Mutating an antibody Fv against a DUF2442 domain-containing protein

The target is a DUF2442 domain-containing protein from Bacteroidota.

Target sequence: MGENTRAKDKGEKRKNHQKNVNLQVVTAKWIEGYKIQIGFNDVSQQLVDFGPYLATHSHPYIDPYKELDQFKTFHIDRGNLVWGEDWDMIFPTWKLHRGYL

Starting Fv, numbered sequentially along each chain: VH: EVQLQESGPSLVKPSQTLSLTCSVTGDSVSSESWSWIRKFPGNKLEYMGYIDDEGDTGYHPSLKSRISITRDTSKNQHYLQLSSVTTEDTATYYCANITLEYWGEGTLVTVSA VL: DIVLTQSPATLSVTPGDSVSLSCRASQSVRNFLHWYQQKSHESPRLLIKYVKKLHSGIPSRFSGSGSGTDFTLSINSVETEDFGMYFCQQIKGEIYTFGGGTKLEIK

Backbone model:
């Protein structure tokens, strides 16, 4: 169990589907509030609202990113949308791709 | 505001199981994650473990074989069980939320023959 | 486990003095470090989150600094209600750990 495992999404276990093996985040743009417009390597896009997740979860790795200035520090690393230099908060790419967490 | 209160026996014999209850009152507590912490004589604090809002637990490695944290969301309670206690388990036991912003009053548990 | 070493073990001061308490980690905890106060017969009270974020209701005379492995809690002009134990805590590792504490007592 890695150091940042507790900050990772603890929701539904990621299902292994052939199409989802290579799914990658390629663009991410903050829109407003806790909403990010996310583009994927399959040319699709999703507007994902992180607000509901952040309002219902409390964890020391997640809680800093409830402050909007900190939320906006996301970046793309190896095809994943991540927060923090140690991947403090991440979400399975397939959940981002479906448009809701 | 969230309030926490520990309850349980103050004296436990060696080899028995220590059982404590944390009762939680205040705002919407059923979706929160909870922790147990103890303070030994000499002011040493030890984080024992947690139970999260999905019922998953994480435990201090030194306690993993003896500890169980469970919850009953309908009663807004969570529970600590520590089996096979020795005198070295004598401590003040606290419950808290996972971010340790809210703490119970603490209860002293003495393990003695 | 990440070991936190607090120094000094005891600090004797007069109300009005300004003080600094040290916490050093055995490996980097980045900014995942909190400070707590505990007075006799009371539960710990969260003072500062993430090195320097003052917790709600905590007086502004408390402040924190540092990063990585070397951290400081400062109290500007100690008040009589400030005497007690102070603990640092790291939340970077798989298991949280606390420092051994610094006792702040009246000279």
């Amino acid at each position: 169990m890695g150091e940042n495992t507790r900050a990772k999404d603890k929701g539904e276990k990621r299902k292994n589907h052939q199409k989802n093996v290579n799914l990658q985040v390629v663009t991410a743009k903050w829109i407003e509030g806790y909403k990010i417009q996310i583009g994927f390597n399959d040319v699709s896009q999703q507007l994902v609202d992180f607000g509901p997740y952040l309002a219902t979860h409390s964890h020391p790795y997640i809680d800093p990113y409830k402050e909007l200035d900190q939320f906006k520090t996301f970046h793309i690393d190896r095809g994943n949308l991540v927060w923090g230099e140690d991947w403090d908060m991440i979400f399975p790419t397939w959940k981002l791709h479906r448009g809701y967490l | 505001e969230v309030q926490l209160q520990e309850s349980g026996p103050s004296l436990v014999k060696p080899s028995q199981t220590l059982s404590l209850t944390c009762s939680v009152t205040g705002d919407s507590v059923s979706s929160e994650s909870w922790s147990w912490i103890r303070k030994f004589p000499g002011n040493k604090l030890e984080y024992m473990g947690y139970i999260d809002d999905e019922g998953d637990t994480g435990y201090h490695p030194s306690l993993k074989s003896r500890i169980s944290i469970t919850r009953d969301t309908s009663k807004n309670q969570h529970y600590l069980q520590l089996s096979s206690v020795t005198t070295e388990d004598t401590a003040t036991y606290y419950c808290a939320n996972i971010t340790l912003e809210y703490w119970g009053e603490g209860t002293l548990v003495t393990v003695s023959a | 486990d990440i070991v936190l070493t607090q120094s000094p073990a005891t600090l004797s001061v007069t109300p009005g003095d300004s003080v600094s308490l040290s916490c050093r980690a055995s490996q980097s905890v980045r900014n995942f470090l909190h400070w707590y106060q505990q007075k006799s017969h009371e539960s710990p009270r969260l003072l500062i989150k993430y090195v320097k974020k003052l917790h709600s209701g905590i007086p502004s005379r408390f402040s924190g600094s540092g990063s990585g492995t070397d951290f400081t809690l400062s109290i500007n002009s100690v008040e009589t209600e400030d005497f007690g134990m102070y603990f640092c805590q790291q939340i970077k590792g798989e298991i949280y750990t606390f420092g051994g504490g610094t006792k702040l007592e009246i000279k």

All structures here are modeled, and every effect on binding is a prediction drawn from them, not a measurement.

The first design carries light-chain Phe32Tyr: a worse binder, by prediction. In the starting Fv, this CDR-L1 phenylalanine rests against the target's Tyr61 and Asp88. Tyrosine adds only a hydroxyl, yet the mutant cannot be placed on the target with confidence. The site may lack room for that group, or a partner to repay the cost of burying it. The starting Fv remains the current lead.

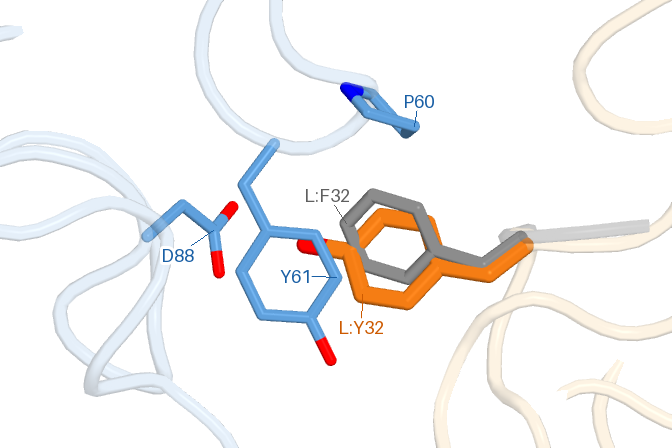
Light-chain Phe32Tyr laid onto the earlier pose, with the old side chain in gray, the new one in orange, and target Pro60, Tyr61 and Asp88 in blue. Here and below, any dashes link polar atoms that lie close in one sampled model; the description keeps to bonds found in a majority of the models.

For heavy-chain Glu54Asn, the predicted effect on binding is about neutral. The CDR-H2 glutamate only grazes the target's Lys10 and Gly11, and the asparagine makes no consistent contact. Removing a charge this loosely engaged seems to cost little. The mutation is not kept.

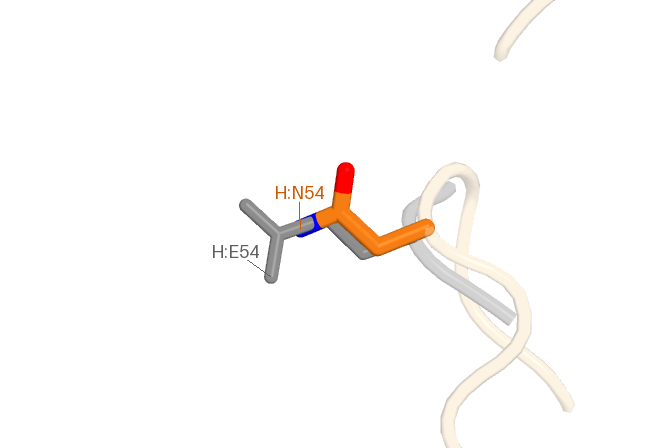
Heavy-chain Glu54Asn, with the old binder laid onto the new pose and no target residue near enough to draw.

What happens to predicted binding with light-chain Tyr50Trp is that it goes down. Tyr50, in CDR-L2, hydrogen bonds to the backbone of target Pro60 and lies against target Pro64. Tryptophan is also aromatic, but it is bulkier and carries its hydrogen-bond donor in a different place, so it probably cannot do both jobs. The modeled complex becomes uncertain, and Tyr50 stays.

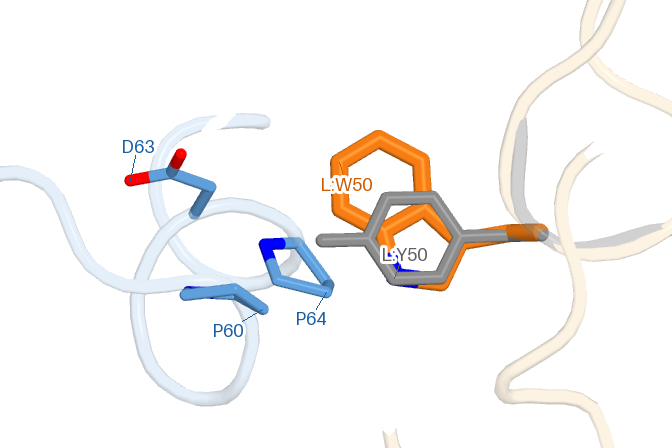
Light-chain Tyr50Trp laid onto the earlier pose, beside target Pro60, Asp63 and Pro64.

As a result of light-chain Phe32Ile + Tyr50Arg + Gly93Val, predicted affinity decreases. This design removes the ring that meets target Tyr61 and Asp88 along with the ring that meets target Pro60 and Pro64. It also adds a branched side chain in CDR-L3, where glycine just brushes target Tyr61. No reliable binding mode emerges. The loss of the rings is a plausible cause, but the three mutations cannot be judged separately here, and none is carried forward.

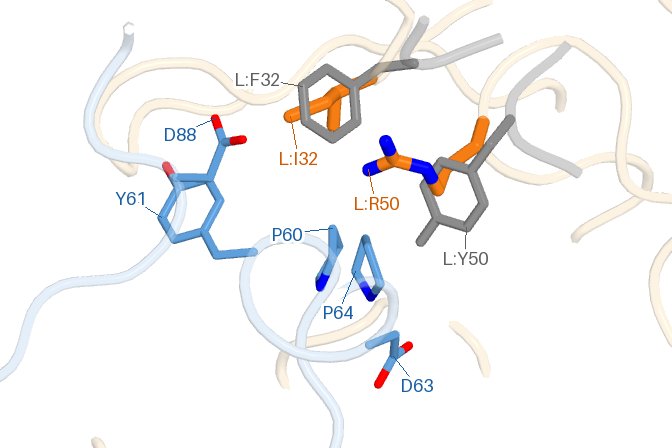
Light-chain Tyr50Arg and Phe32Ile, with target Pro60, Tyr61, Asp63, Pro64 and Asp88.

Next is light-chain Ile91Phe: a better binder in the model. The CDR-L3 isoleucine packs only against target Pro60. With phenylalanine the Fv shifts on the target, and the residue packs against both Pro60 and Tyr61 while its backbone hydrogen bonds to Tyr61. A flat aromatic face is a good partner for proline and tyrosine rings, which likely explains the closer fit. This design becomes the current lead.

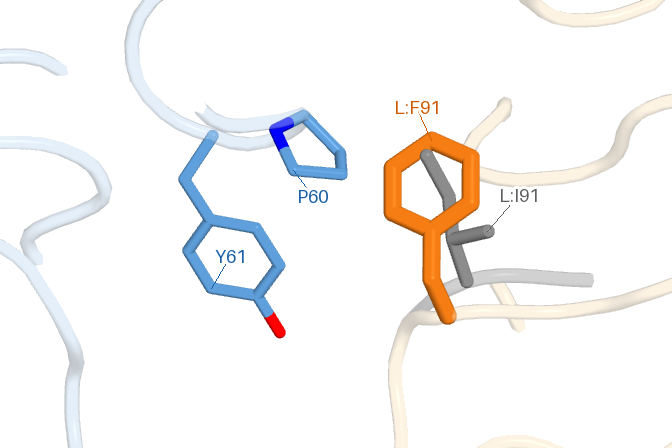
Light-chain Ile91Phe, with target Pro60 and Tyr61.

The computed effect of light-chain Phe91Ala is unfavorable for binding. A methyl group cannot cover target Pro60 and Tyr61 as the ring does, and the model no longer settles on a binding mode. Alanine has the same backbone groups to offer, so the hydrogen bond to Tyr61 apparently needs side-chain packing to support it. Phe91 is retained.

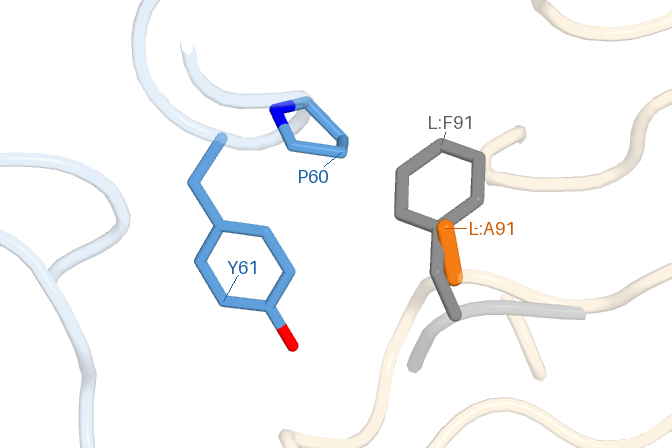
Light-chain Phe91Ala laid onto the earlier pose, beside target Pro60 and Tyr61.

With light-chain Tyr50Thr, predicted binding goes down sharply. Threonine keeps a hydroxyl, but on a side chain probably too short to reach the backbone of target Pro60, and it has no ring to set against target Pro64. The placement of the Fv is again uncertain. Sharing a functional group is little help if that group cannot occupy the same spot. The current lead is unchanged.

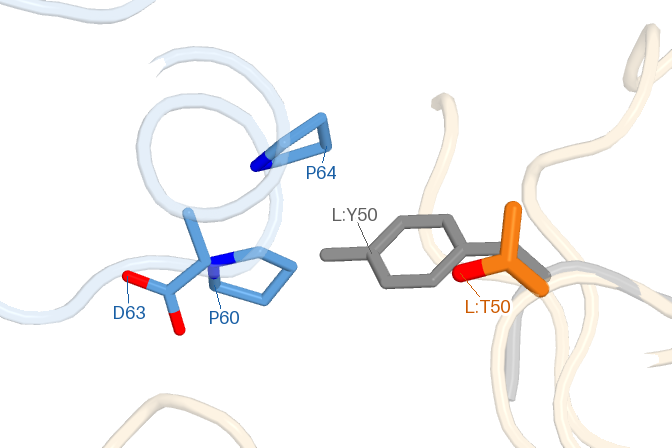
Light-chain Tyr50Thr laid onto the earlier pose, beside target Pro60, Asp63 and Pro64.

As a result of heavy-chain Val29Gln + Thr99Asn + light-chain Glu94Asp, expected affinity increases. In CDR-H3, heavy-chain Thr99 packs against target His59 and Pro60. Asn99 keeps the contact with His59 and adds hydrogen bonds to target Ser58 and Asp63, as suits an amide that can both donate and accept.

The other two positions have no stable contact beforehand. Now heavy-chain Gln29, in CDR-H1, rests on target Thr56, and light-chain Asp94 lightly touches target Met1. The Fv also moves, and light-chain Tyr50 gains packing against target Pro60. The new hydrogen bonds are an attractive explanation, but the gain can be assigned only to the set. All three mutations enter the current lead.

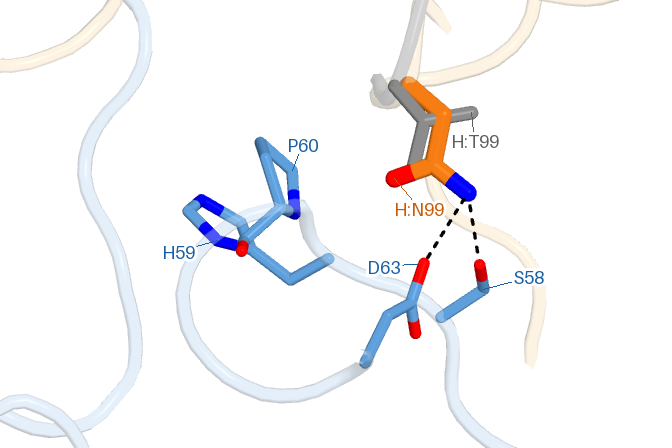
Heavy-chain Thr99Asn, with target Ser58, His59, Pro60 and Asp63.

The following design has heavy-chain Ser31Trp: essentially no change in predicted binding. The CDR-H1 serine sits against target His57. In a shifted pose, tryptophan keeps that contact, packs on target Thr56 and hydrogen bonds to its backbone. The contacts do not explain why this brings no gain, a reminder that a larger interface need not be a better one. Ser31 stays.

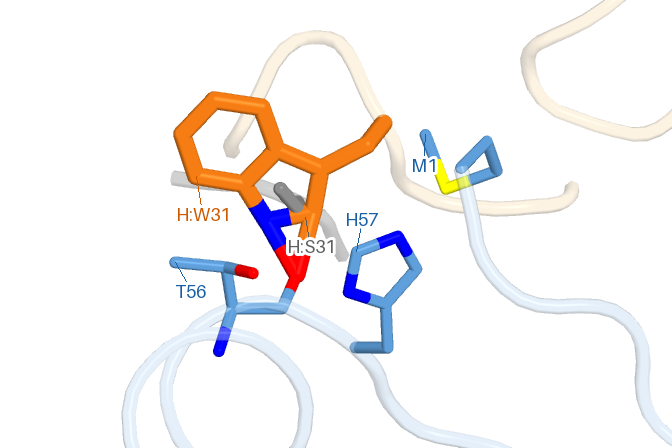
Heavy-chain Ser31Trp, with target Met1, Thr56 and His57.

For heavy-chain Glu54Asp, the modeled effect is roughly neutral for binding. In the current lead, Glu54 forms a salt bridge with target Lys10. The shorter aspartate pairs with target Lys13 instead as the Fv repositions. Trading one lysine for another appears to be an even exchange, and the mutation is not adopted.

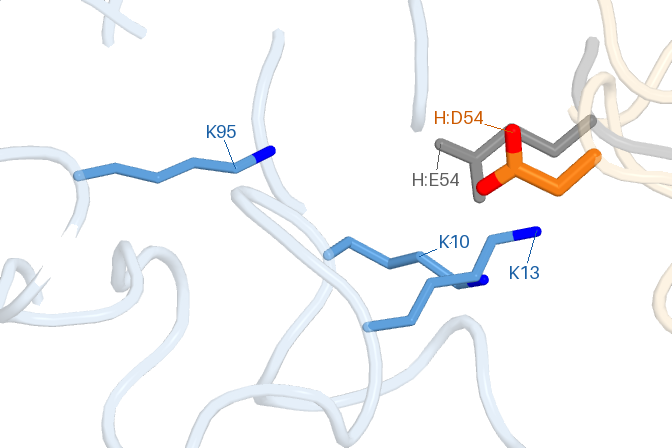
Heavy-chain Glu54Asp, with target Lys10, Lys13 and Lys95.

What light-chain Tyr50Arg does to predicted binding, now tested alone, is to lower it steeply. Tyr50 at this stage packs on both target Pro60 and Pro64 and still bonds to the Pro60 backbone. Arginine has length and hydrogen-bond donors, but it is flexible and charged, and it yields no trustworthy pose. Taken with tryptophan and threonine, this suggests that the site needs tyrosine's particular pairing of ring and hydroxyl. The current lead keeps it.

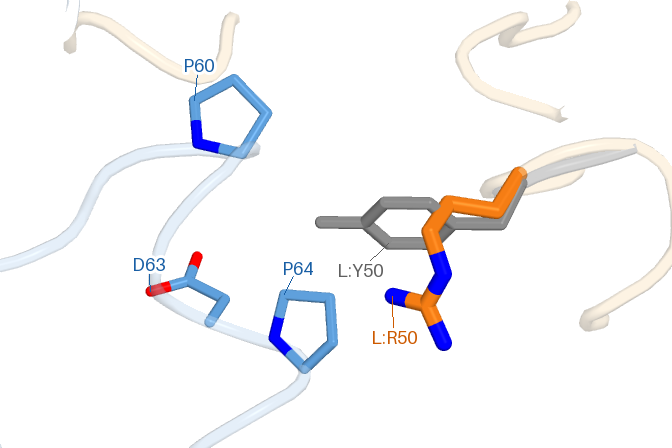
Light-chain Tyr50Arg laid onto the earlier pose, beside target Pro60, Asp63 and Pro64.

With light-chain Lys92Arg + Gly93Thr, computed affinity increases. Lys92, in CDR-L3, makes a backbone hydrogen bond to target Tyr61, but its positive charge lies near that of target Arg6. Arg92 keeps the backbone bond and forms salt bridges with target Glu85 and Asp86. Its broad guanidinium group is well suited to engaging neighboring carboxylates.

Light-chain Thr93 makes slight contact with target Tyr61, where the glycine has no dependable contact, and as the pose adjusts light-chain Phe32 gains packing against target Asp88. Better charge pairing may account for the improvement, though neither mutation is tested alone. Both join the current lead.

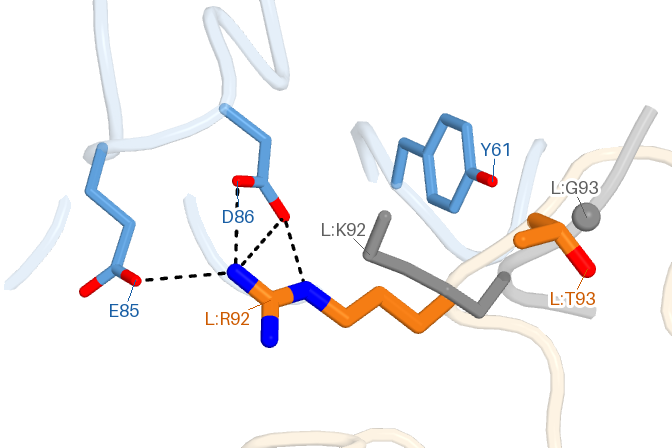
Light-chain Lys92Arg and Gly93Thr, with target Tyr61, Glu85 and Asp86.

On this background comes heavy-chain Glu54Asp again: a better binder, as predicted by the model. Here Glu54 has no lasting contact with the target, and Asp54 only skims target Lys13. A clearer change lies elsewhere, as light-chain Thr93 gains a backbone hydrogen bond to target Tyr61. The local contact hardly explains the gain, which may be indirect. Since the same mutation was neutral earlier, its value seems to depend on the rest of the design. Asp54 enters the current lead.

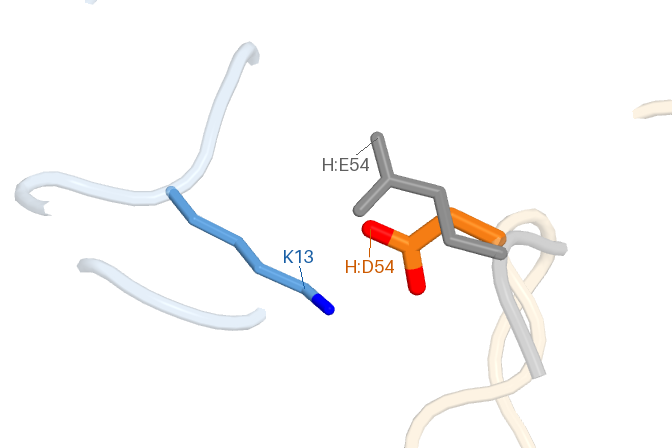
Heavy-chain Glu54Asp, with the old binder laid onto the new pose, beside target Lys13.

The predicted effect of heavy-chain Asp54Ile is unfavorable for binding. Isoleucine gives up the light touch on target Lys13 and packs against target Arg6. The Fv shifts, heavy-chain Asp52 gains a salt bridge to Arg6, and light-chain Thr93 loses its backbone bond to target Tyr61. A hydrophobic residue may draw this loop into an arrangement that fits less well elsewhere, whereas the polar residues tried here are all tolerated. Asp54 stays.

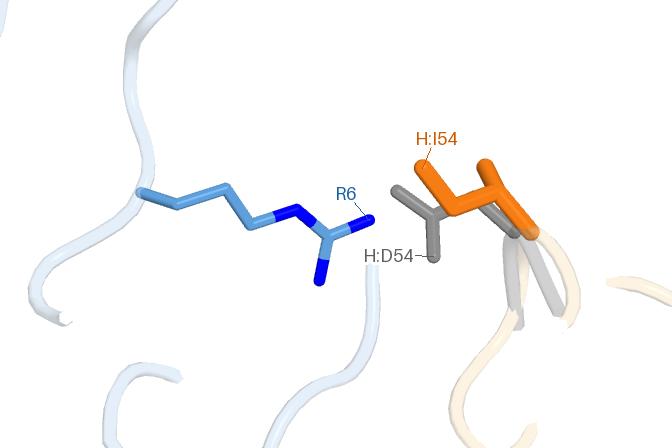
Heavy-chain Asp54Ile, with the old binder laid onto the new pose, beside target Arg6.

With light-chain Arg92Tyr, expected binding goes down a long way. In the current lead, the backbone of Arg92 hydrogen bonds to target Arg6 and Tyr61, while its side chain pairs with target Glu85 and Asp86. Tyrosine cannot make those salt bridges, and the mutant has no well-defined position on the target. This acidic patch appears to call for a positive charge, so Arg92 is retained.

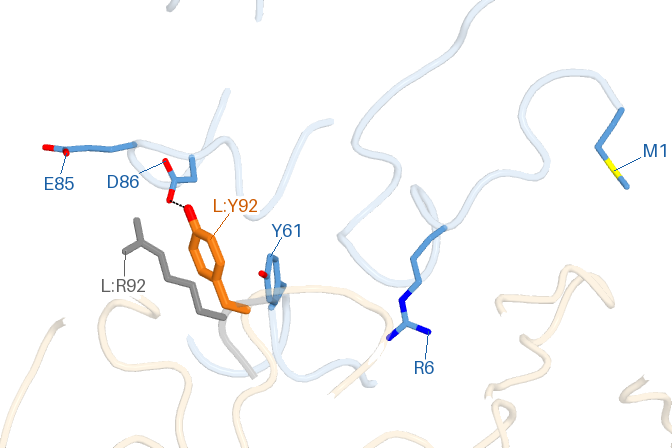
Light-chain Arg92Tyr, with target Met1, Arg6, Tyr61, Glu85 and Asp86.

As a result of heavy-chain Ile98Leu, predicted affinity decreases greatly. Both residues pack from CDR-H3 against target His59 and Pro60, so the local contacts do not account for the size of the loss. The pose does shift, however, and light-chain Thr93 loses its backbone bond to target Tyr61. Leucine branches one carbon farther from the backbone than isoleucine, and that difference in shape may be enough to unseat the Fv. Ile98 stays.

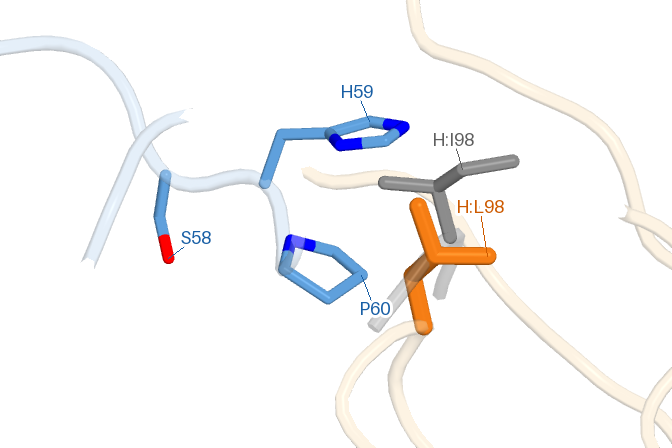
Heavy-chain Ile98Leu, with target Ser58, His59 and Pro60.

Then comes light-chain Phe32Met: a much worse binder in the prediction. Phe32 now packs against target Arg6, Tyr61 and Asp88. Methionine is hydrophobic but flexible and lacks a flat face, and the modeled complex becomes unreliable. Together with the tyrosine result, this points to a site that prefers a rigid ring with no polar tip. The mutation is not kept.

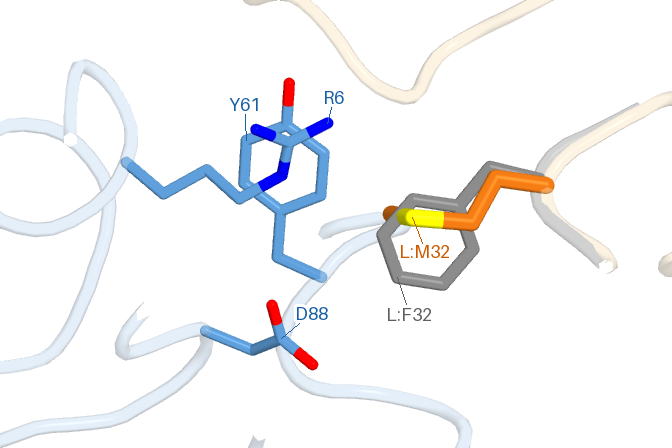
Light-chain Phe32Met laid onto the earlier pose, beside target Arg6, Tyr61 and Asp88.

The best design overall is therefore the current lead, with heavy-chain Val29Gln + Glu54Asp + Thr99Asn and light-chain Ile91Phe + Lys92Arg + Gly93Thr + Glu94Asp. It is predicted to bind far better than the starting Fv, and its interface is modeled with confidence.

Final Fv: VH: EVQLQESGPSLVKPSQTLSLTCSVTGDSQSSESWSWIRKFPGNKLEYMGYIDDDGDTGYHPSLKSRISITRDTSKNQHYLQLSSVTTEDTATYYCANINLEYWGEGTLVTVSA VL: DIVLTQSPATLSVTPGDSVSLSCRASQSVRNFLHWYQQKSHESPRLLIKYVKKLHSGIPSRFSGSGSGTDFTLSINSVETEDFGMYFCQQFRTDIYTFGGGTKLEIK

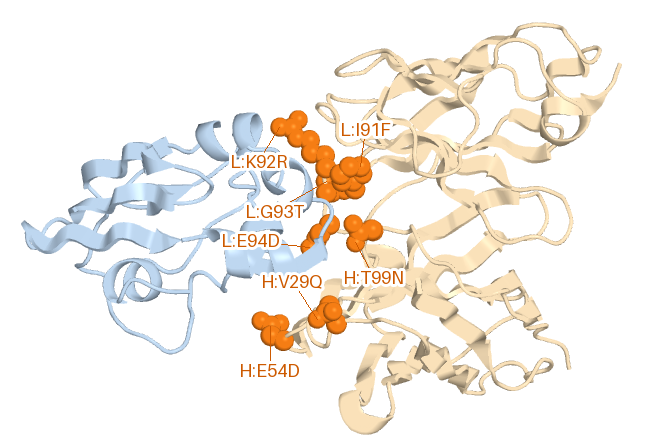
The whole final complex, with the target in pale blue, the binder in pale orange, and side chains that differ from the start as orange spheres.

The predictions favor a binder that fits closely around the target's His59, Pro60, Tyr61 and Pro64. On the light chain, this means phenylalanine at 32 and 91 and tyrosine at 50, with the backbone of residues 91 to 94 hydrogen bonding to target Tyr61. On the heavy chain, it means isoleucine at 98. Asparagine at 99 supplies hydrogen bonds to target Ser58 and Asp63, although its benefit is seen only alongside other mutations.

The target's acidic Glu85, Asp86 and Asp88 are best met by positive charge, provided by light-chain Arg92 and the unmutated light-chain Arg30. At the margins, heavy-chain position 54 does best with aspartate in the final background, and tryptophan at heavy-chain 31 brings no advantage. Like charges remain close together, light-chain Arg30 near target Arg6 and heavy-chain Asp52 near target Asp9, and the effect of relieving them is untested.

The models disfavor a smaller side chain at light-chain 91, an uncharged ring at light-chain 92 and a hydrophobic residue at heavy-chain 54. They also warn against seemingly conservative substitutions at light-chain 32 and 50 and heavy-chain 98, where this target appears to select for exact shape as well as chemical class.